# Reading a Two-Helix Binder, One Substitution at a Time

The target is a response regulator transcription factor from *Micromonospora*, one of a family of bacterial proteins that typically turn a sensed signal into a change in gene expression.

Target sequence: EWEQVRQAHAELRGLLRRIDDPELRDRLDAVADRLVGAVNRPEGGATVPSTLSPRETDVLACVALGCTNADVADQLGLRPETVKSYLRSAMRKLGAHTRLEVVVAARRAGLLP

Starting binder sequence: MSRERREDLEDAEKELKEAKKAFRRFKRRNANNPGAAEQIRLIGKVLKILERYYKLISRALSA

Predicted complex (target, then binder):
């Protein structure tokens, strides 16, 4: 059941690359990321999650270098609103309330260099 | 189901709704553009696949 979703993800990413409209590609990619994240998340409940989606990791890496949301959007080919959503999700997952806190928490968890 | 999985699923639902809105806008922008027919079909296919997987995951996590 979960394997079907994981196996289809690579096919979906191939289809997503063929979408020319950046808003649609970005939004559909975000849906796929969220679904894969839900499937791959470890059972166990209350502990700090050890997994960010690939997009959340990419966003945090740019934020750690001092990028604004607009800078991240430009570098990753995303809309600024999508960057904001990924950042909010990463902050929620890591229990962080500020941009600095989320970068620090991600480094401590081994999710960033 | 963990809180984090539930939150990911809720985020996916929100993004899916926004993607559907964006697709309607795309179709309106290209209503007179026969060159967009392939893109419209491709986007619709991806949306249907994602809706199907959202429903499967939602049912599995609700059980």
């Amino acid at each position: 059941e979960w394997e079907q979703v994981r196996q289809a993800h690579a096919e979906l990413r191939g289809l997503l690359r063929r979408i020319d409209d950046p808003e649609l590609r970005d939004r559909l990619d975000a849906v796929a990321d969220r679904l894969v994240g839900a499937v791959n998340r470890p059972e166990g409940g209350a502990t700090v999650p050890s997994t960010l989606s690939p997009r959340e990791t990419d966003v945090l890496a740019c934020v750690a270098l001092g990028c604004t949301n607009a800078d991240v959007a430009d570098q990753l080919g995303l809309r600024p609103e999508t960057v904001k959503s990924y950042l909010r999700s990463a902050m929620r997952k890591l229990g962080a309330h500020t941009r600095l806190e989320v970068v620090v928490a991600a480094r401590r968890a081994g999710l960033l260099p | 189901m963990s809180r984090e999985r539930r939150e990911d699923l809720e985020d996916a639902e929100k993004e899916l709704k926004e993607a559907k809105k964006a697709f309607r806008r795309f179709k309106r922008r290209n209503a007179n553009n026969p060159g967009a027919a392939e893109q419209i079909r491709l986007i619709g296919k991806v949306l249907k696949i994602l809706e199907r997987y959202y429903k499967l995951i939602s049912r599995a996590l609700s059980a």

The binder is a small protein that meets the target with two helices. Helix 1 carries many charged side chains, and several of its acids face the target's arginines, R34, R41 and R92. Helix 2 is greasier: it covers a patch built from target L12, L15, L28, V31 and L35, and its far end reaches target W2, V5 and V39.

Everything here, structures and outcomes alike, is computed; nothing has been measured in a laboratory. Each trial changes the baseline, the best design so far, and a changed design replaces the baseline only if it is predicted to be better. Most trials make two substitutions at once, so the result belongs to the pair.

## E7R and L50N

What happens when an acid on helix 1 becomes a base, and a leucine on helix 2 becomes a polar asparagine? The modelled interaction is essentially unchanged, and the baseline stays. Binder E7 pairs with target R92, while R7 sits near it with the same charge. L50 packs on target L12, L28, V31 and A32; N50 keeps only V31 but hydrogen-bonds to the backbone of L28, which may repay part of the loss.

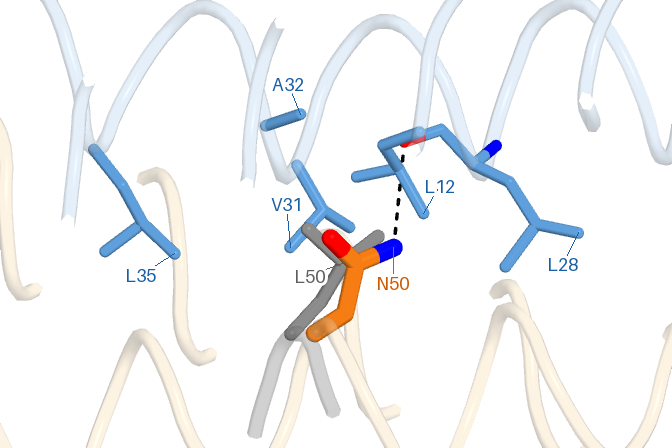
Close-up of L50N, with the old side chain gray, the new one orange, and target L12, L28, V31, A32 and L35 blue. The close-ups each come from a single predicted structure, whose polar contacts are dashed; the text follows the consensus of the predictions, so the two can differ.

## E38K and I49M

Does it matter if a helix 2 acid turns basic while an isoleucine becomes the longer, more flexible methionine? By the model, the new design is about as likely to bind as the old, so the baseline stands. E38 has only a marginal contact with target R18, and K38 has none that lasts. I49 packs on target L12; M49 also reaches E11 and L15, probably because it is longer, yet the wider contact brings no clear gain.

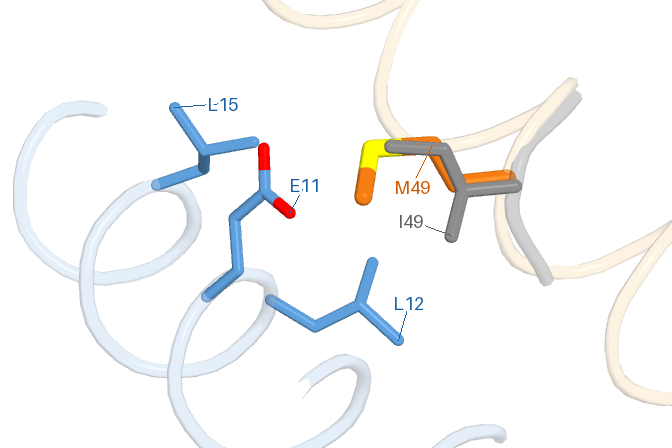
Close-up of I49M beside target E11, L12 and L15.

## D11M and L42K

Can helix 1 trade an acid for a greasy side chain while helix 2 trades grease for charge? The score barely separates the two designs, and the baseline is kept. D11 has salt bridges to target R34 and R92, and M11 only packs on R34. K42 keeps R18 but loses L15 and I19. Binder D8 and E15 both form new salt bridges with R34, which may compensate.

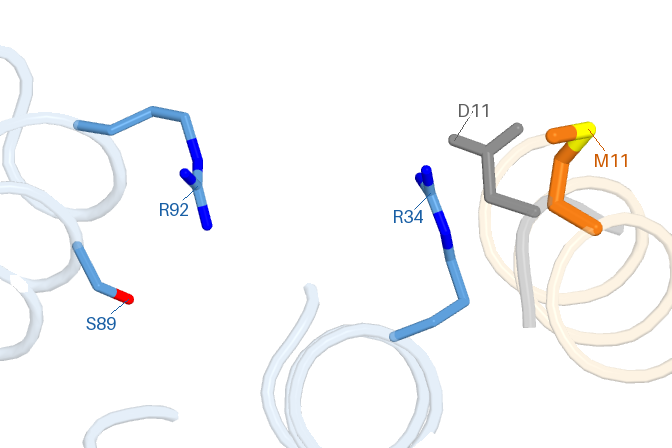
Close-up of D11M beside target R34, S89 and R92.

## E4G and I57L

What if a helix 1 side chain is removed altogether, and an isoleucine on helix 2 is swapped for its isomer leucine? The complex is predicted to be neither stabilized nor destabilized to any clear degree, so the baseline remains. E4 packs on target R41, and G4 meets the same residue through a hydrogen bond from its own backbone. L57 covers target W2, L35 and V39 just as I57 does, as its equal size and greasiness would suggest.

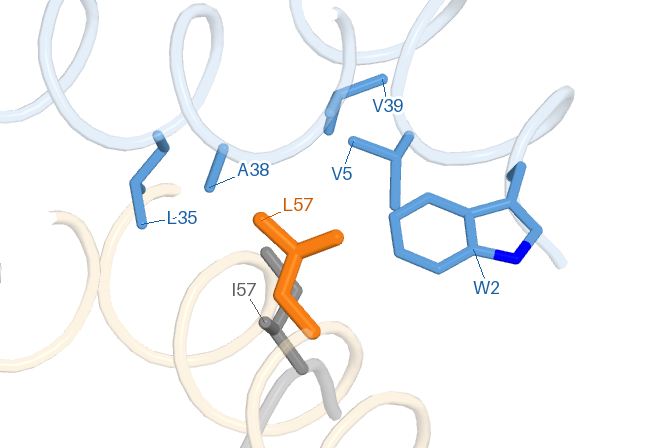
Close-up of I57L beside target W2, V5, L35, A38 and V39.

## A22I and F23I

Two neighbors on helix 1 both become isoleucine: is more bulk at one and less at the other an improvement? The modelled interaction gets weaker, and the baseline stays. I22 adds target R27 to the L24 contact that A22 already has, and position 23 touches the target only lightly either way. Elsewhere, binder R29 loses its salt bridge with target D21 and L47 loses L28. The larger side chain at 22 may disturb the fit, though the pair can't be separated.

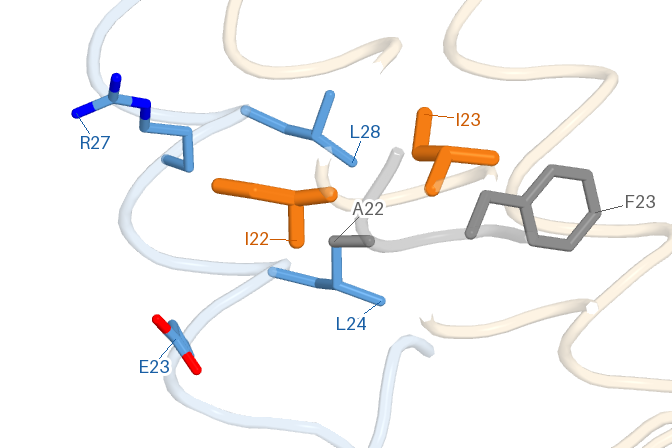
Close-up of A22I and F23I beside target E23, L24, R27 and L28.

## E7Q and L61E

How much does the design rely on a charge near the start of helix 1 and a leucine near the end of helix 2? The substituted design is predicted to do about as well, and the baseline is unchanged. Q7 loses contact with target R92, and E61 loses W2. Since both contacts vanish at little predicted cost, neither seems to carry much of the interface.

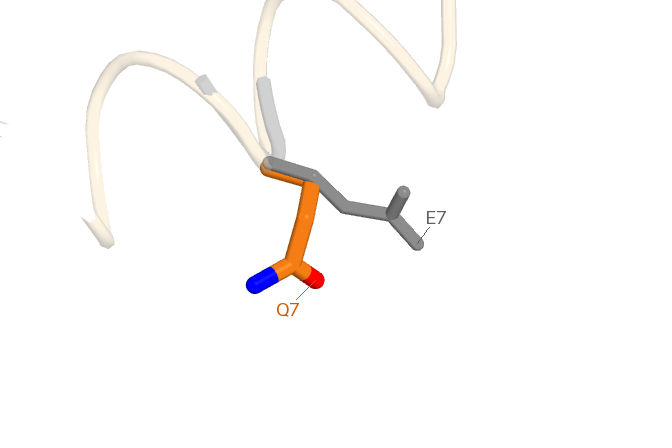
Close-up of E7Q, with the old binder laid onto the new pose and no target residue close enough to be drawn.

## I49V and I57V

Would two slightly smaller greasy side chains on helix 2 do the same job? By the score they are neither superior nor inferior in any clear way, so the baseline holds. V49 keeps target L12. V57 gives up W2 and L35, holds V39 and gains V5, while binder Y53 picks up L35. The patch seems to tolerate losing a little bulk here.

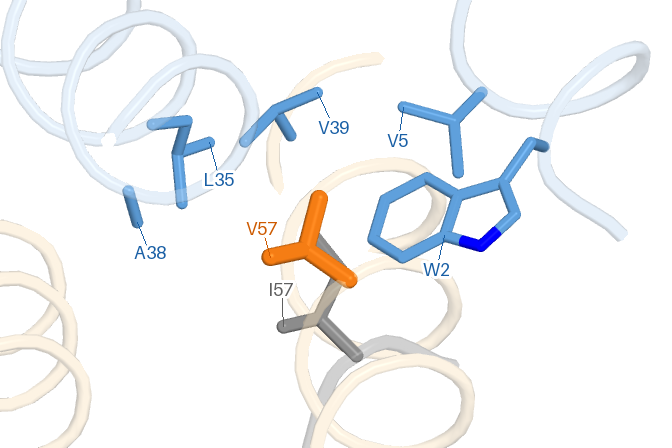
Close-up of I57V beside target W2, V5, L35, A38 and V39.

## I43F and I57L

What does a bulky aromatic ring do at helix 2 position 43, with leucine again at 57? This design is less likely to bind, by the model, and the baseline stays. F43 swaps target I19 for L28 and keeps L24; binder A22 loses L24. L57 holds the same three residues as I57, and it made no clear difference when paired with E4G. Suspicion therefore falls on the larger ring, without proof.

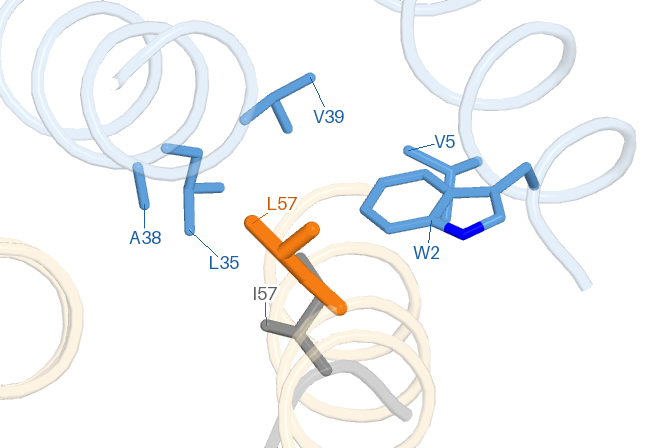
Close-up of I57L beside target W2, V5, L35, A38 and V39.

## D11E and E15M

On helix 1, one acid grows longer and another gives way to methionine. Does the balance shift? Not noticeably, in the prediction, and the baseline remains. E11 still packs on target R34 but loses the salt bridges of D11. M15 keeps A30 and V31 while losing a hydrogen bond to S85. Binder D8 gains a salt bridge with R34, so the arginine keeps an acidic partner.

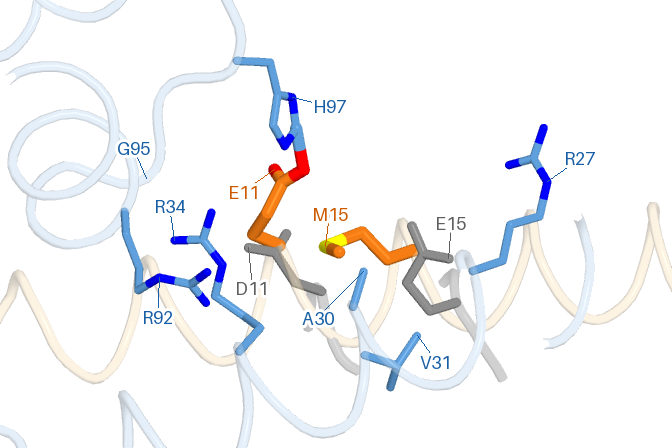
Close-up of D11E and E15M beside target R27, A30, V31, R34, R92, G95 and H97.

## Y54F and L61M

Is anything lost when a tyrosine sheds its hydroxyl and a leucine becomes methionine? The model sees no real difference, and the baseline is kept. F54 packs on target L35 as Y54 does, so the ring appears to supply that contact. M61 moves from target W2 to A38, one greasy neighbor for another.

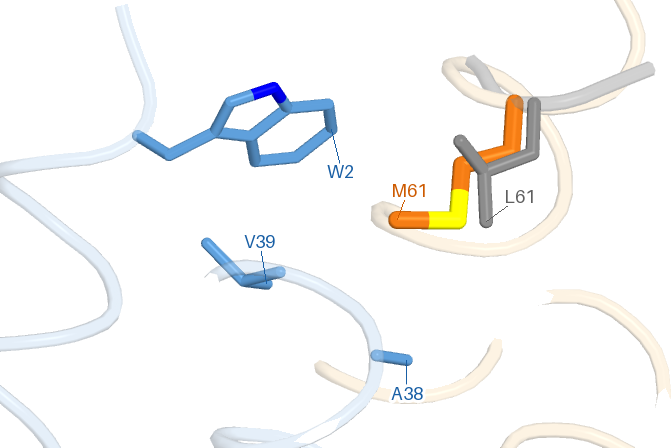
Close-up of L61M beside target W2, A38 and V39.

## E7Y and Q39K

Can an aromatic ring replace the acid at 7, and a positive charge the glutamine at 39? The two designs come out about level in predicted binding, so the baseline stands. Y7 still packs on target R92. Q39 hydrogen-bonds to the backbone of target R18 and D20; K39 loses those bonds but forms a salt bridge with D20, a plausible exchange.

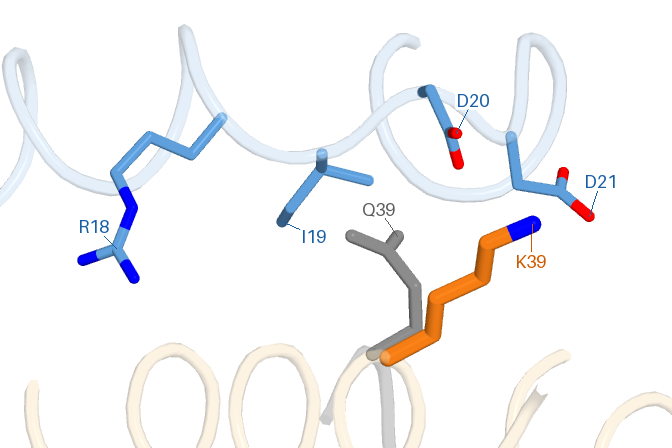
Close-up of Q39K beside target R18, I19, D20 and D21.

## E4K and Q39L

What if position 4 turns positive and position 39 turns greasy? The pair is predicted to destabilize the complex, and the baseline stays. K4 still packs on target R41, now with matching charge. L39 packs on I19 but can't replace the backbone hydrogen bonds to R18 and D20. Unlike K39, it has no charge to offer D20, which may explain some of the loss.

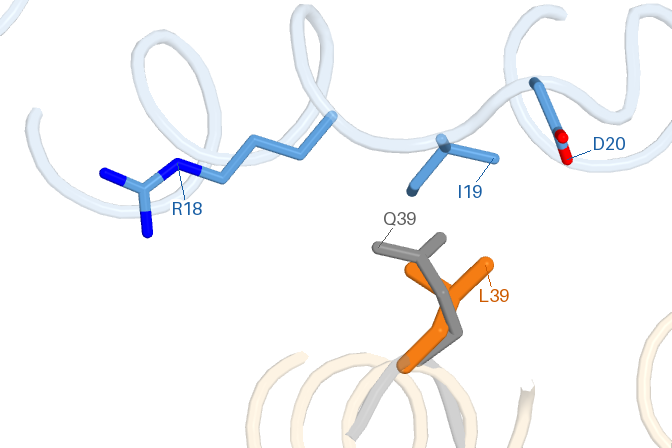
Close-up of Q39L beside target R18, I19 and D20, with the old binder laid onto the new pose.

## L50E and Y53L

Helix 2 takes an acid where it had a leucine, and a leucine where it had a tyrosine. Is that a fair trade? The new design is superior by the score and becomes the baseline. E50 still packs on target L12, L28 and V31, and L53 holds V5 and A8 while exchanging L12 for L35. Binder K45 gains a salt bridge with target E11, which may help. Why an acid suits so greasy a patch, the contacts don't explain.

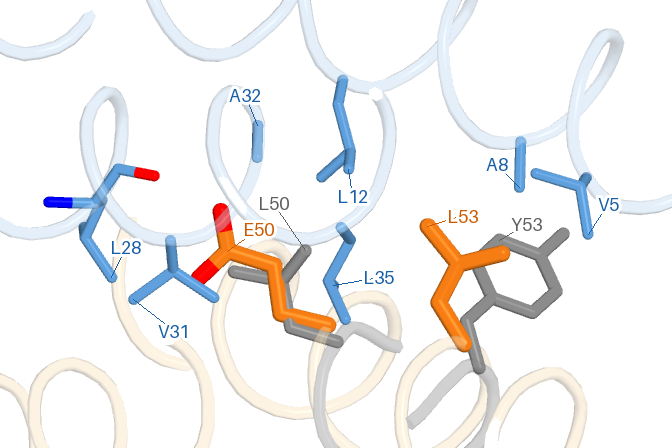
Close-up of L50E and Y53L beside target V5, A8, L12, L28, V31, A32 and L35.

## A19I and K45R

On this new baseline, does a larger greasy side chain on helix 1 help, alongside a swap of one base for another on helix 2? The modelled interaction gets stronger, and the pair is carried forward. A19 hardly meets the target, whereas I19 packs on R27 and L28, a likely benefit of its size. R45 keeps the salt bridge with target E11 and the packing on L15. There are costs too: binder R25 loses its salt bridge with E23.

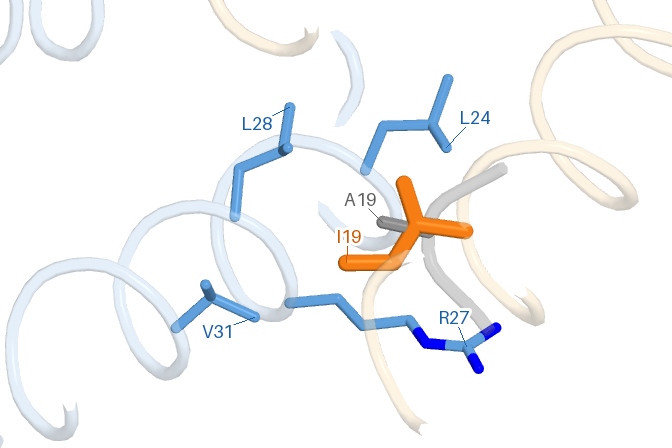
Close-up of A19I beside target L24, R27, L28 and V31.

## V46A and A60I

Now helix 2 loses bulk in its middle and gains it near its end. Which way does the total go? The pair is predicted to stabilize the complex further, and it becomes the baseline. A46 only grazes target residues that V46 packs on, among them L12 and L28. I60 extends the contact from W2 to E1 and V39, and its added greasy surface is a plausible source of the gain.

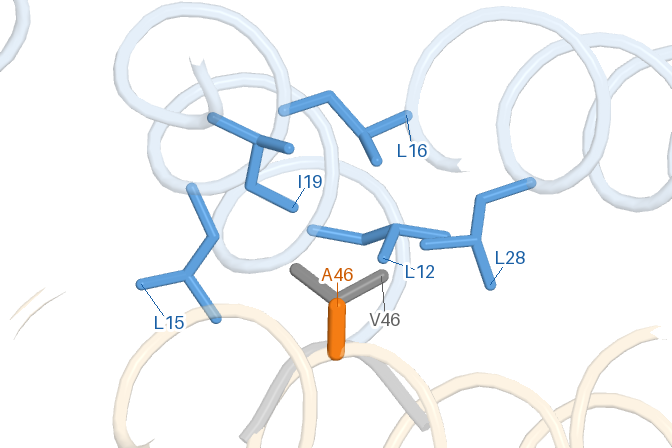
Close-up of V46A beside target L12, L15, L16, I19 and L28.

## D8Y and E15R

Can helix 1 give up two acids, one for an aromatic ring and one for a base? This version is inferior by the score, so the baseline stays. D8 has salt bridges with target R34 and R41; Y8 packs on both but can't pair with their charge. E15 has a salt bridge with R27, while R15 lies near R34 with like charge. Losing acids among arginines probably hurts.

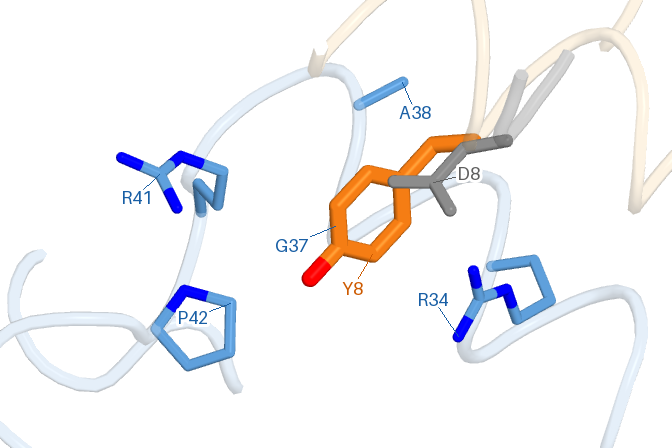
Close-up of D8Y beside target R34, G37, A38, R41 and P42.

## E4G and E50S

Two glutamates shrink, one to glycine on helix 1 and one to serine on helix 2. Do their side chains matter? The design is less likely to bind, by the model, and the baseline remains. G4 only brushes target R41. S50 loses firm packing on L12, L28 and V31, perhaps because it is too short.

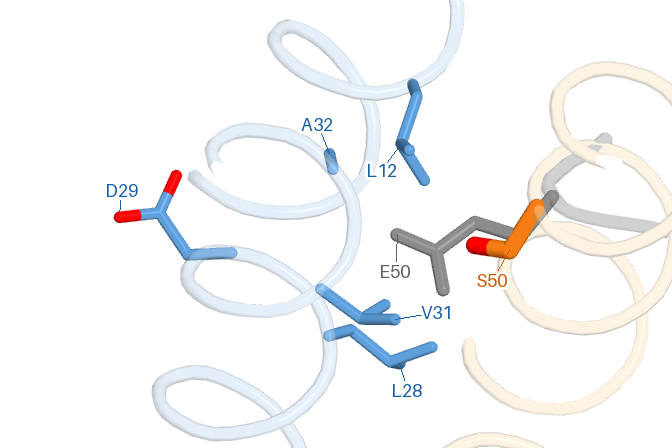
Close-up of E50S beside target L12, L28, D29, V31 and A32.

## R52A and L53D

Finally, helix 2 loses a long basic side chain, and its neighbor changes from greasy to acidic. How much can this stretch bear? The modelled interaction becomes far weaker, and the baseline stands. R52 has only a light contact with target Q4, so its removal looks minor. L53 packs on V5 and A8, which D53 hardly meets; a charge placed among greasy residues is the likelier culprit.

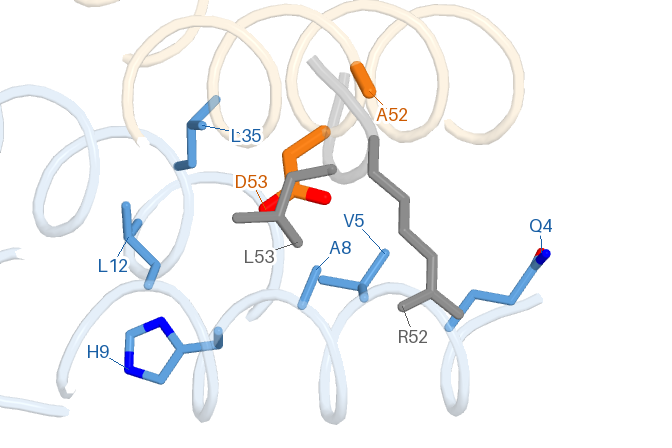
Close-up of R52A and L53D beside target Q4, V5, A8, H9, L12 and L35.

## The best design

The best design is the baseline left by V46A and A60I, which also carries L50E, Y53L, A19I and K45R. It is predicted to bind far better than the starting design.

Final binder sequence: MSRERREDLEDAEKELKEIKKAFRRFKRRNANNPGAAEQIRLIGRALKIEERLYKLISRILSA

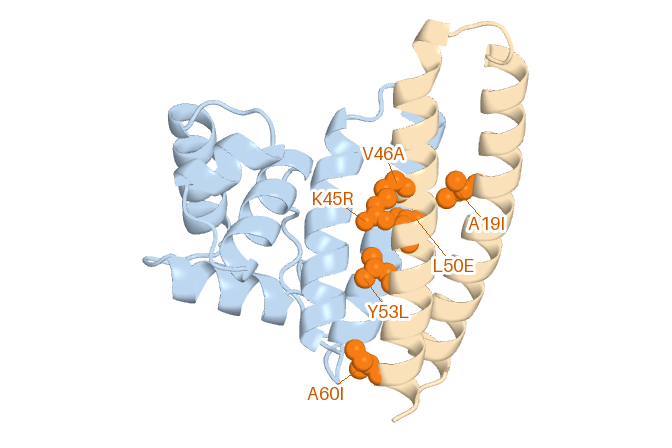
The whole final complex, with the target pale blue, the binder pale orange, and the side chains that differ from the start shown as orange spheres.

## What this target wants from a binder

The predictions favor a greasy far end on helix 2. Leucine at 53 faces target V5 and A8, isoleucine at 60 faces W2 and V39, and position 57 accepts isoleucine, leucine or valine. An acid at 53 is the change to avoid most, though it was tried only with R52A.

Helix 1 seems to need acids near the target's arginines. D8 pairs with R34 and R41, and E15 with R27. Single positions bend, since M15 and changes at 11 cost little, but losing D8 while placing a base at 15 is predicted to hurt. Isoleucine at 19 adds greasy contact with L28.

On helix 2, a base at 45 suits target E11. Position 39 favors a side chain that can engage the R18 to D20 stretch by hydrogen bond or charge; leucine fared worse, though alongside E4K. At 50, glutamate is favored over serine, but each was tested in company, and the reason glutamate works remains open.

Extra bulk isn't always welcome: the pairs containing A22I and I43F both lost ground. Positions 7 and 61 tolerated every change tried, so they look like poor places to seek large gains.